# Fitting an Antibody to a Bacterial Maturase Domain

A phenylalanine sits in a short loop between helices, flanked by an arginine and a tyrosine. It marks our site on the target, a bacterial group II intron maturase-specific domain-containing protein. The binder is an antibody Fv. Nothing here has been made or assayed: all structures and binding outcomes are computed.

Target sequence: MTGSSLADLAREINPIVRGWIGYYGRFYPSELVKSLKRINHYLMRWAMQKYKRLRRRRMRAWDGLGKAARLYPGLFAHWKLVRP

Starting Fv: VH: QVQLKQSGPGLVQPSQSLSITCTVSGFSLTSYAVHWVRQSPGKGLEWLGVIDDRGIKGYNTPFTSRLSINKDNSKSQVFFKMNSLQSNDTAIYYCARLPQGLYSEGGYWGQGTLVTVSA VL: DILLTQSPVILSVSPGERVSFSCRASQSVIFFLHWYQQRTNGSPRLLIKYADTLDDGIPSRFSGSGSGTDFTLSINSVESEDIADYYCQQSASLPYTFGAGTKLELK

Predicted complex (target, then binder):
């Protein structure tokens, strides 16, 4: 069970993601973009597990995550670079 | 007013070393990487290596054993040294500020240094 | 290493014609693809950065398009000053690589 809010998850992940952006961003941006997209996929799966109404509803989970990224583009460190 | 100005042309004997100084103006070496690229009729444009804003270096694999890039931030100078030159190293050598990362200002090249390796 | 294949080797066109240059990458470079012009005895000059963004001071007759593996540079009305070699270059990963170039000449 994911007992944490989305904000709690962002707080936990953001320092790691900022490190990846700093390490790969200068000369390996294509690998960085691929990795950041995988994070969005993981967040979608996390939402599907946490919220009963999203269970087995991938497209709805993606839509909700995309709307959250449009409303709060700074919540996750990578959302200004790669949005769901 | 971004400029990269290179030391003059060189005639190099086989097996000797090549040294080129790239002096930059209009930007700080603590903010931008400088890349080295050569151009020859046989291989065209060929990326050789980079020194980034932090001083971290990357070299193209064929050159790792004989290429050294260093810089002096306070003098706005980047130093290129390549050892053990042979005739197929004859080329025009450029220092450049290239586009890099997710989005950056780039596309400024030195005037080039013609290097001829003679017998 | 990512191979960039440019075609054709030579483009011969009349002034005022539209011309397109092709660059194909051996693997996806997403949008990390740039175009340069090089006139005789000159250094490369950046035209288009990141697939489609015109560099400062470049005439609007130049444009770029594409993503992934297939990219196009276009000149919508060729002028005599556009006689040059044109190169694509990827910055997706080290080592950076360049295409072999396309020569533009006027009839």

Numbering runs sequentially along each chain. Binder residues carry VH or VL, and residues without a prefix, such as that loop's Arg26, Phe27 and Tyr28, belong to the target. Each design modifies the best so far, called the reference.

## Design 1

We change VH Asp52 to Leu, VH Leu102 to Tyr, VL Phe32 to Tyr and VL Leu94 to Phe. The originals touch, respectively, Phe27; Pro29 and Leu81; Pro29, Ser30 and Val33; and Phe27 and Tyr28.

This variant will presumably bind far more weakly than the reference. No reliable pose emerges, so explanations are tentative, but the new hydroxyls may be costly to bury against largely nonpolar surface.

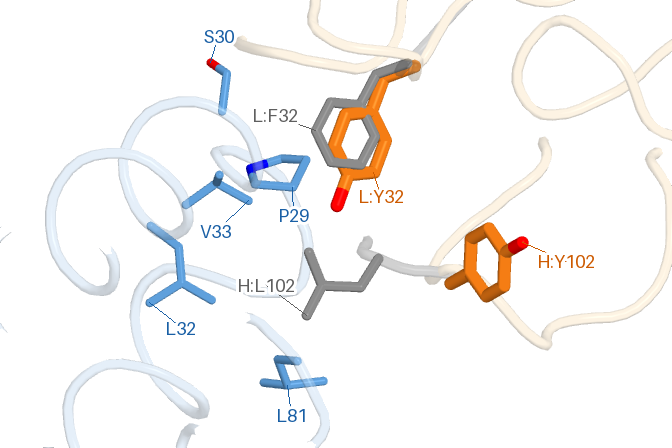
VH Leu102 to Tyr and VL Phe32 to Tyr overlaid near Pro29, Val33 and Leu81, with old side chains gray, new ones orange and the target blue. These views use one predicted model apiece and draw its polar contacts as dashes; only those that persist from model to model count as bonds in the text.

## Design 2

Here we change VH Gln100 to Phe, VL Ser91 to Phe and VL Ala92 to Tyr. The glutamine rests against Phe27, the serine grazes Phe27 and Pro29, and the alanine's backbone hydrogen-bonds to Ser30.

The binder bearing these rings greatly underperforms the reference in prediction. Its placement is uncertain, and the added bulk may crowd the target loop.

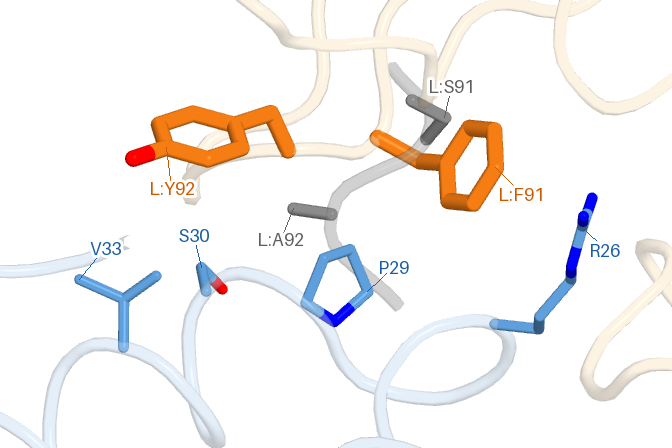
VL Ala92 to Tyr and VL Ser91 to Phe near Arg26, Pro29, Ser30 and Val33.

## Design 3

VH His35, touching Phe27, changes to Lys. In CDR-L1, VL Ile30 changes to His and VL Phe32 to Thr; both originals contact Ser30 and Val33, and the phenylalanine also meets Pro29.

Together these appear to impair predicted binding severely. No dependable complex forms, plausibly because polar groups replace the hydrophobic cover over Val33.

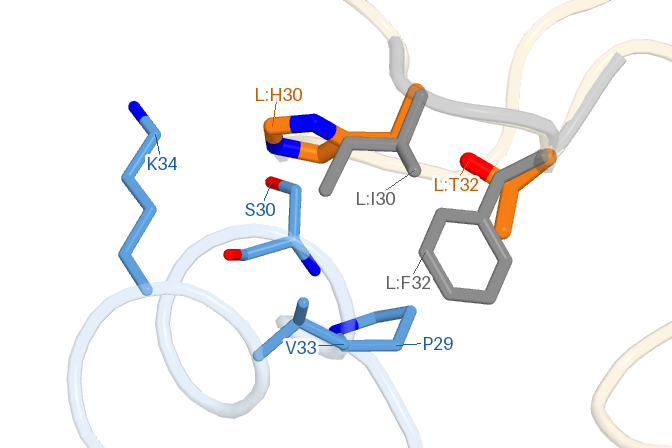
VL Ile30 to His and VL Phe32 to Thr overlaid near Pro29, Ser30 and Val33.

## Design 4

We change VH Leu102 to Phe and VL Phe32 to Asn, both at Pro29, and VL Ser93 to Met, beside Tyr28.

We expect much weaker binding than the reference. The pose is unresolved. Asparagine offers little of an aromatic ring's nonpolar surface, making it a suspect, though no substitution is isolated.

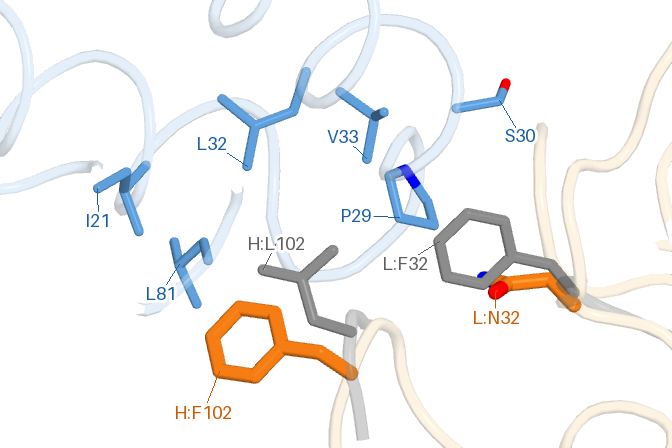
VH Leu102 to Phe and VL Phe32 to Asn overlaid near Pro29, Leu32, Val33 and Leu81.

## Design 5

We change VH Gly58 to His, VH Gln100 to Thr, VH Leu102 to Phe and VL Leu94 to Ile. The glycine has no steady contact, the glutamine touches Phe27, the VH leucine meets Pro29 and Leu81, and the VL leucine meets Phe27 and Tyr28.

This binder outperforms the reference in prediction and replaces it. VH Phe102 keeps the old contacts and adds Leu32 and Val33, suggesting that its ring fills a hydrophobic patch more completely. VH Thr100 touches Arg26 as well as Phe27, and VH His58 reaches Phe27, although VH His35 loses that contact. VL Ile94 preserves the leucine's contacts, including a backbone hydrogen bond to Phe27.

The credit belongs to the set. Since Design 4 also carries VH Phe102, that ring alone evidently guarantees nothing.

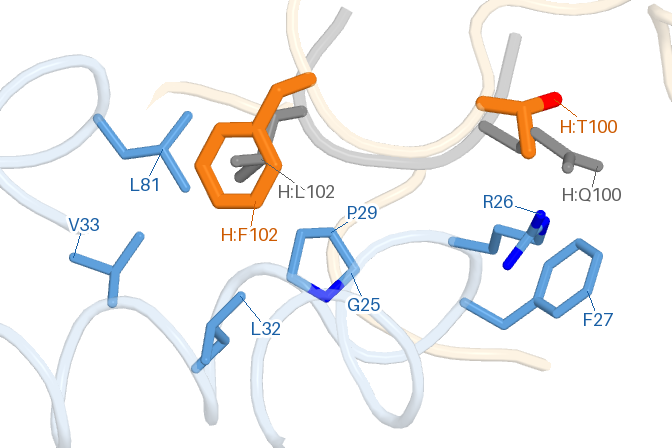
VH Leu102 to Phe and VH Gln100 to Thr with Arg26, Phe27, Pro29, Leu32, Val33 and Leu81.

## Design 6

We change VH Arg54 to Glu, VH His58 to Val and VL Ile30 to Phe. The arginine lies against the like-charged Arg26, the histidine against Phe27, and the isoleucine against Ser30 and Val33.

The substitutions appear to damage modelled binding badly, leaving no trustworthy pose. Glutamate looks attractive beside Arg26, but any benefit may be outweighed by lost packing or the bulkier VL Phe30.

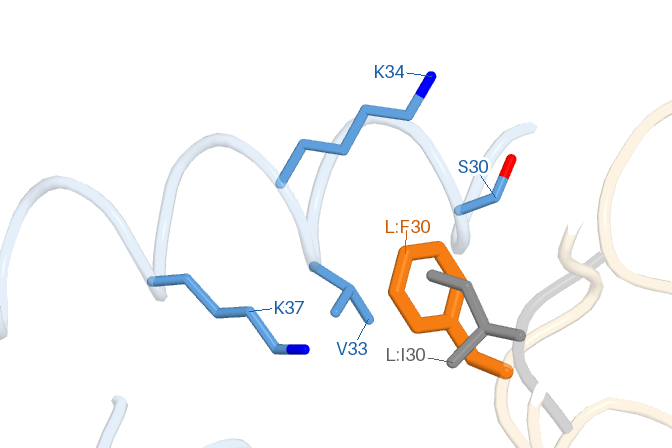
VL Ile30 to Phe near Ser30, Val33, Lys34 and Lys37.

## Design 7

We change VH Asp52 to Val, VH Asp53 to Gln, VL Ile30 to Thr and VL Tyr96 to Val. In the reference, VH Asp52 contacts Arg26 and Phe27, VH Asp53 forms a salt bridge with Arg26, the isoleucine covers Ser30 and Val33, and the tyrosine brushes Arg26 and Phe27.

Binding will presumably be far weaker. The Fv cannot be placed reliably, and removing both negative charges beside Arg26 is a plausible cause.

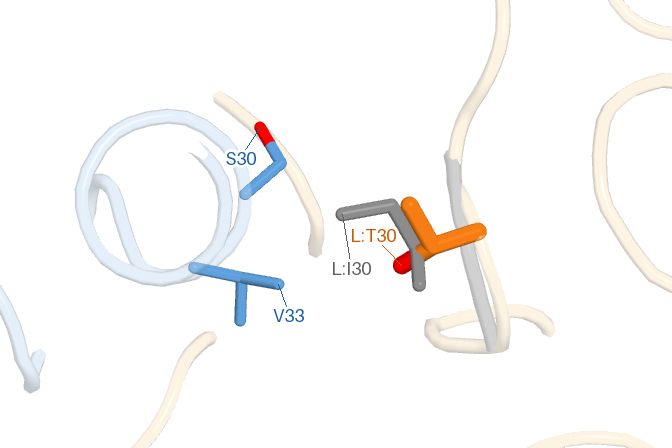
VL Ile30 to Thr overlaid near Ser30 and Val33.

## Design 8

At Arg26, we change the salt-bridging VH Asp53 to Tyr and its neighbour VH Arg54 to Tyr. VL Ala92, backbone-bonded to Ser30, changes to Met.

This binder falls far below the reference in prediction, with its pose in doubt. Tyrosine can stack against arginine, but it cannot supply the aspartate's complementary charge.

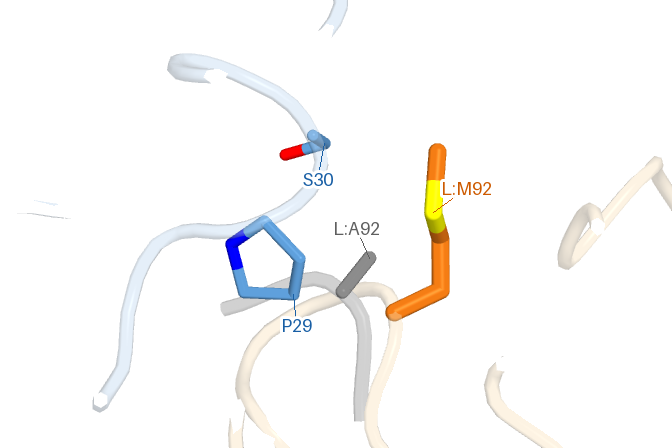
VL Ala92 to Met near Pro29 and Ser30.

## Design 9

We change VH Asp53 to Thr, VH Gly101 to Asn and VH Phe102 to Lys. The originals provide the Arg26 salt bridge, a backbone hydrogen bond to Arg26, and cover for the patch around Leu32.

These appear to reduce predicted binding sharply, and no convincing pose remains. The salt bridge is forfeited, lysine brings charge to a hydrophobic surface, and asparagine may disfavor a backbone shape that glycine allows.

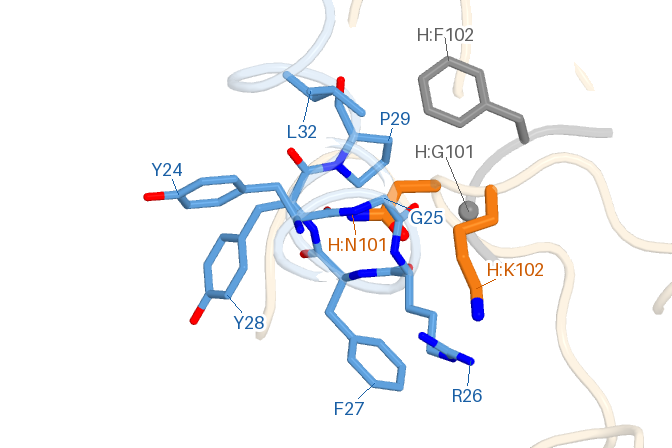
VH Phe102 to Lys and VH Gly101 to Asn overlaid near Arg26, Pro29 and Leu32.

## Design 10

We change VH Asp52 to Lys and VL Tyr96 to Phe, both near Arg26 and Phe27, and VH Phe102 to Tyr, on the hydrophobic patch.

Much weaker binding than the reference is expected. The arrangement is uncertain, but lysine could repel Arg26, and the patch offers a tyrosine hydroxyl no obvious partner.

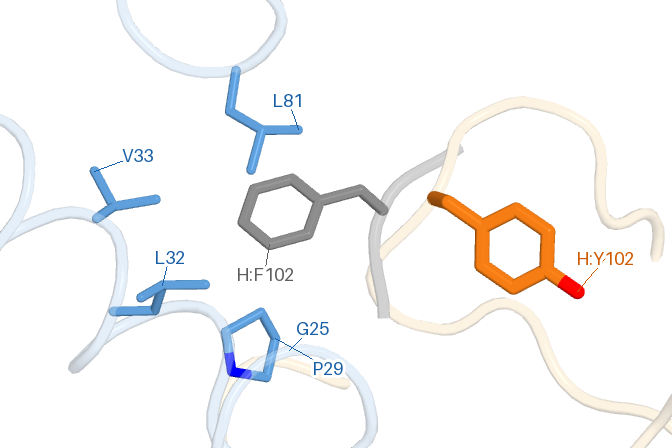
VH Phe102 to Tyr overlaid near Pro29, Leu32, Val33 and Leu81.

## Design 11

We change VL Ile30 to Leu, VL Asp52 to Thr and VL Ser93 to Arg. The isoleucine touches Ser30 and Val33, the aspartate has no steady contact, and the serine touches Tyr28.

The binder bearing these surpasses the reference in prediction and takes its place. Each position keeps the same partners, with VL Thr52 still making no steady contact, so the contacts do not explain the gain. Leucine may fit Val33 better, or arginine may lie more extensively along the Tyr28 ring.

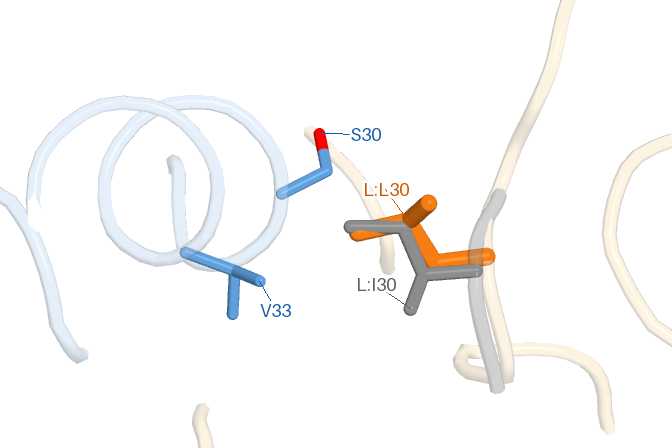
VL Ile30 to Leu beside Ser30 and Val33.

## Design 12

We change VH Val50 to Pro, beside Phe27, along with VH Phe102 to Tyr and VL Phe32 to Ser, whose original rings both cover Pro29 and Val33.

The combination appears to weaken computed binding greatly and yields no credible pose. Proline may distort its strand, while the other substitutions make the hydrophobic contact surface more polar.

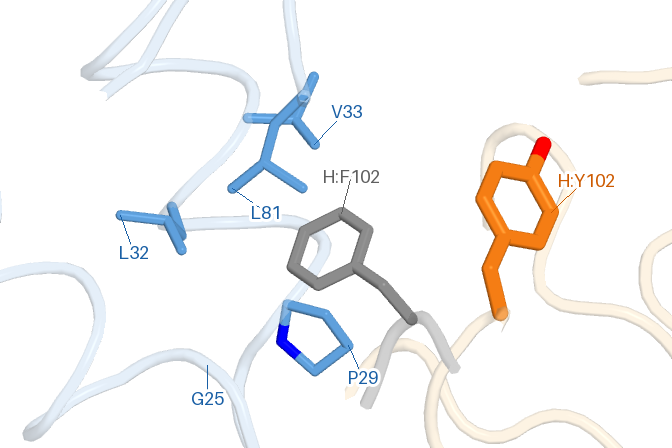
VH Phe102 to Tyr overlaid near Gly25, Pro29, Leu32, Val33 and Leu81.

## Design 13

We change VH Arg54 to Tyr, VL Ser91 to Asp and VL Tyr96 to Arg. The arginine contacts Arg26, the serine skims Pro29, and the tyrosine lightly touches Arg26 and Phe27.

This variant will presumably bind far less well, and its orientation is undetermined. Even lightly contacting positions may be too enclosed to accept new charges.

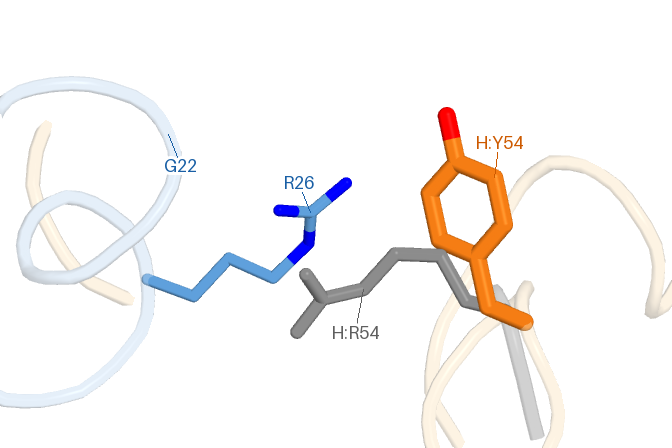
VH Arg54 to Tyr overlaid near Gly22 and Arg26.

## Design 14

We change VH Phe102 to Gln and VL Phe32 to Trp, both over Pro29 and Val33, and VL Arg93 to Val, beside Tyr28.

This binder trails the reference by a wide predicted margin. VH Gln102 leaves the hydrophobic patch for Gly25 and Arg26. VL Trp32 keeps Pro29 and Ser30 but loses Val33, and VL Val93 only grazes Tyr28 and its neighbours. VH Thr100 also loses Arg26 and Phe27, and VH Asp52 loses Arg26. Uncovering the patch seems to loosen the wider interface.

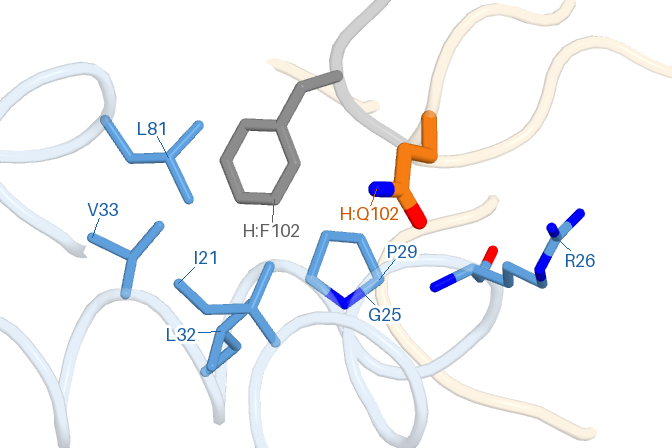
VH Phe102 to Gln with Gly25, Arg26, Pro29, Leu32, Val33 and Leu81.

## Design 15

We change VH Ala33 to Ser in CDR-H1, and VH Pro99 to Leu and VH Tyr103 to Glu in CDR-H3. None of the originals contacts the target steadily.

The set appears to improve predicted binding and becomes the reference. VH Ser33 just reaches Phe27, while the others still make no steady contact. Direct contacts explain little here; altered CDR-H3 shape or attraction to this basic target might contribute.

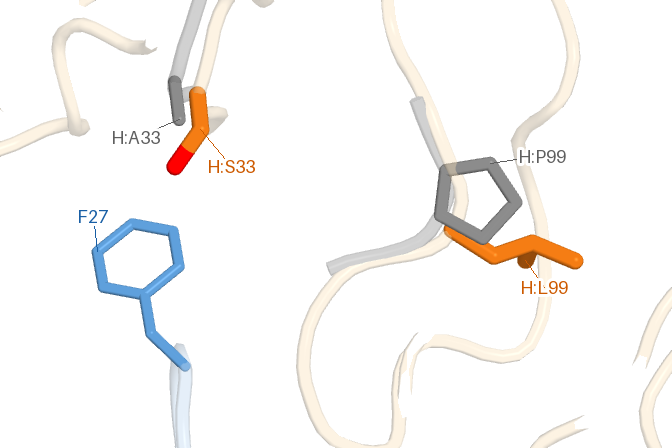
VH Ala33 to Ser and VH Pro99 to Leu, with Phe27.

## What the predictions favor

Design 15, which inherits the substitutions of Designs 5 and 11, is the best overall. It is predicted to bind far better than the start, with moderate confidence in its interface.

Final Fv: VH: QVQLKQSGPGLVQPSQSLSITCTVSGFSLTSYSVHWVRQSPGKGLEWLGVIDDRGIKHYNTPFTSRLSINKDNSKSQVFFKMNSLQSNDTAIYYCARLLTGFESEGGYWGQGTLVTVSA VL: DILLTQSPVILSVSPGERVSFSCRASQSVLFFLHWYQQRTNGSPRLLIKYATTLDDGIPSRFSGSGSGTDFTLSINSVESEDIADYYCQQSARIPYTFGAGTKLELK

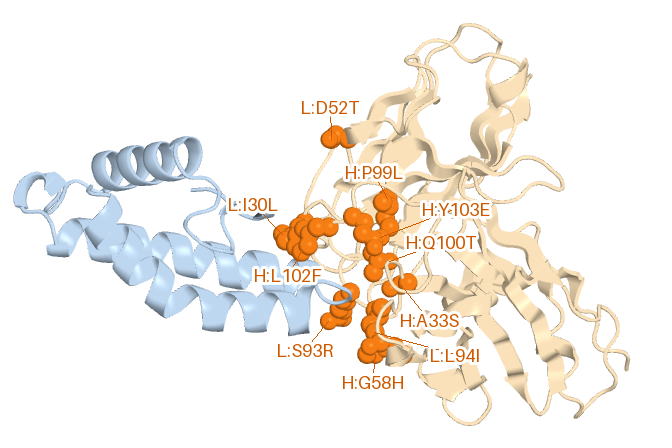
The final complex, with the target pale blue, the binder pale orange and side chains that differ from the start as orange spheres.

Because substitutions come in groups, individual preferences remain inferences. The predictions favor nonpolar cover for Pro29, Leu32, Val33 and Leu81, supplied jointly by VH Phe102, VL Phe32 and an aliphatic VL Leu30. At Arg26 they favor acidic side chains, VH Asp52 and the salt-bridging VH Asp53.

Phe27 is best surrounded by modestly sized residues such as VH Val50, VH His58, VH Thr100 and VL Ile94, while Tyr28 accommodates VL Arg93. Backbone hydrogen bonds from VH Gly101, VL Ala92 and VL Ile94 hold Arg26, Ser30 and Phe27, respectively.

The predictions disfavor designs that put polar or charged groups on the hydrophobic patch, replace VL Phe32, remove the aspartates beside Arg26, or crowd bulky side chains into VL positions 91 and 92.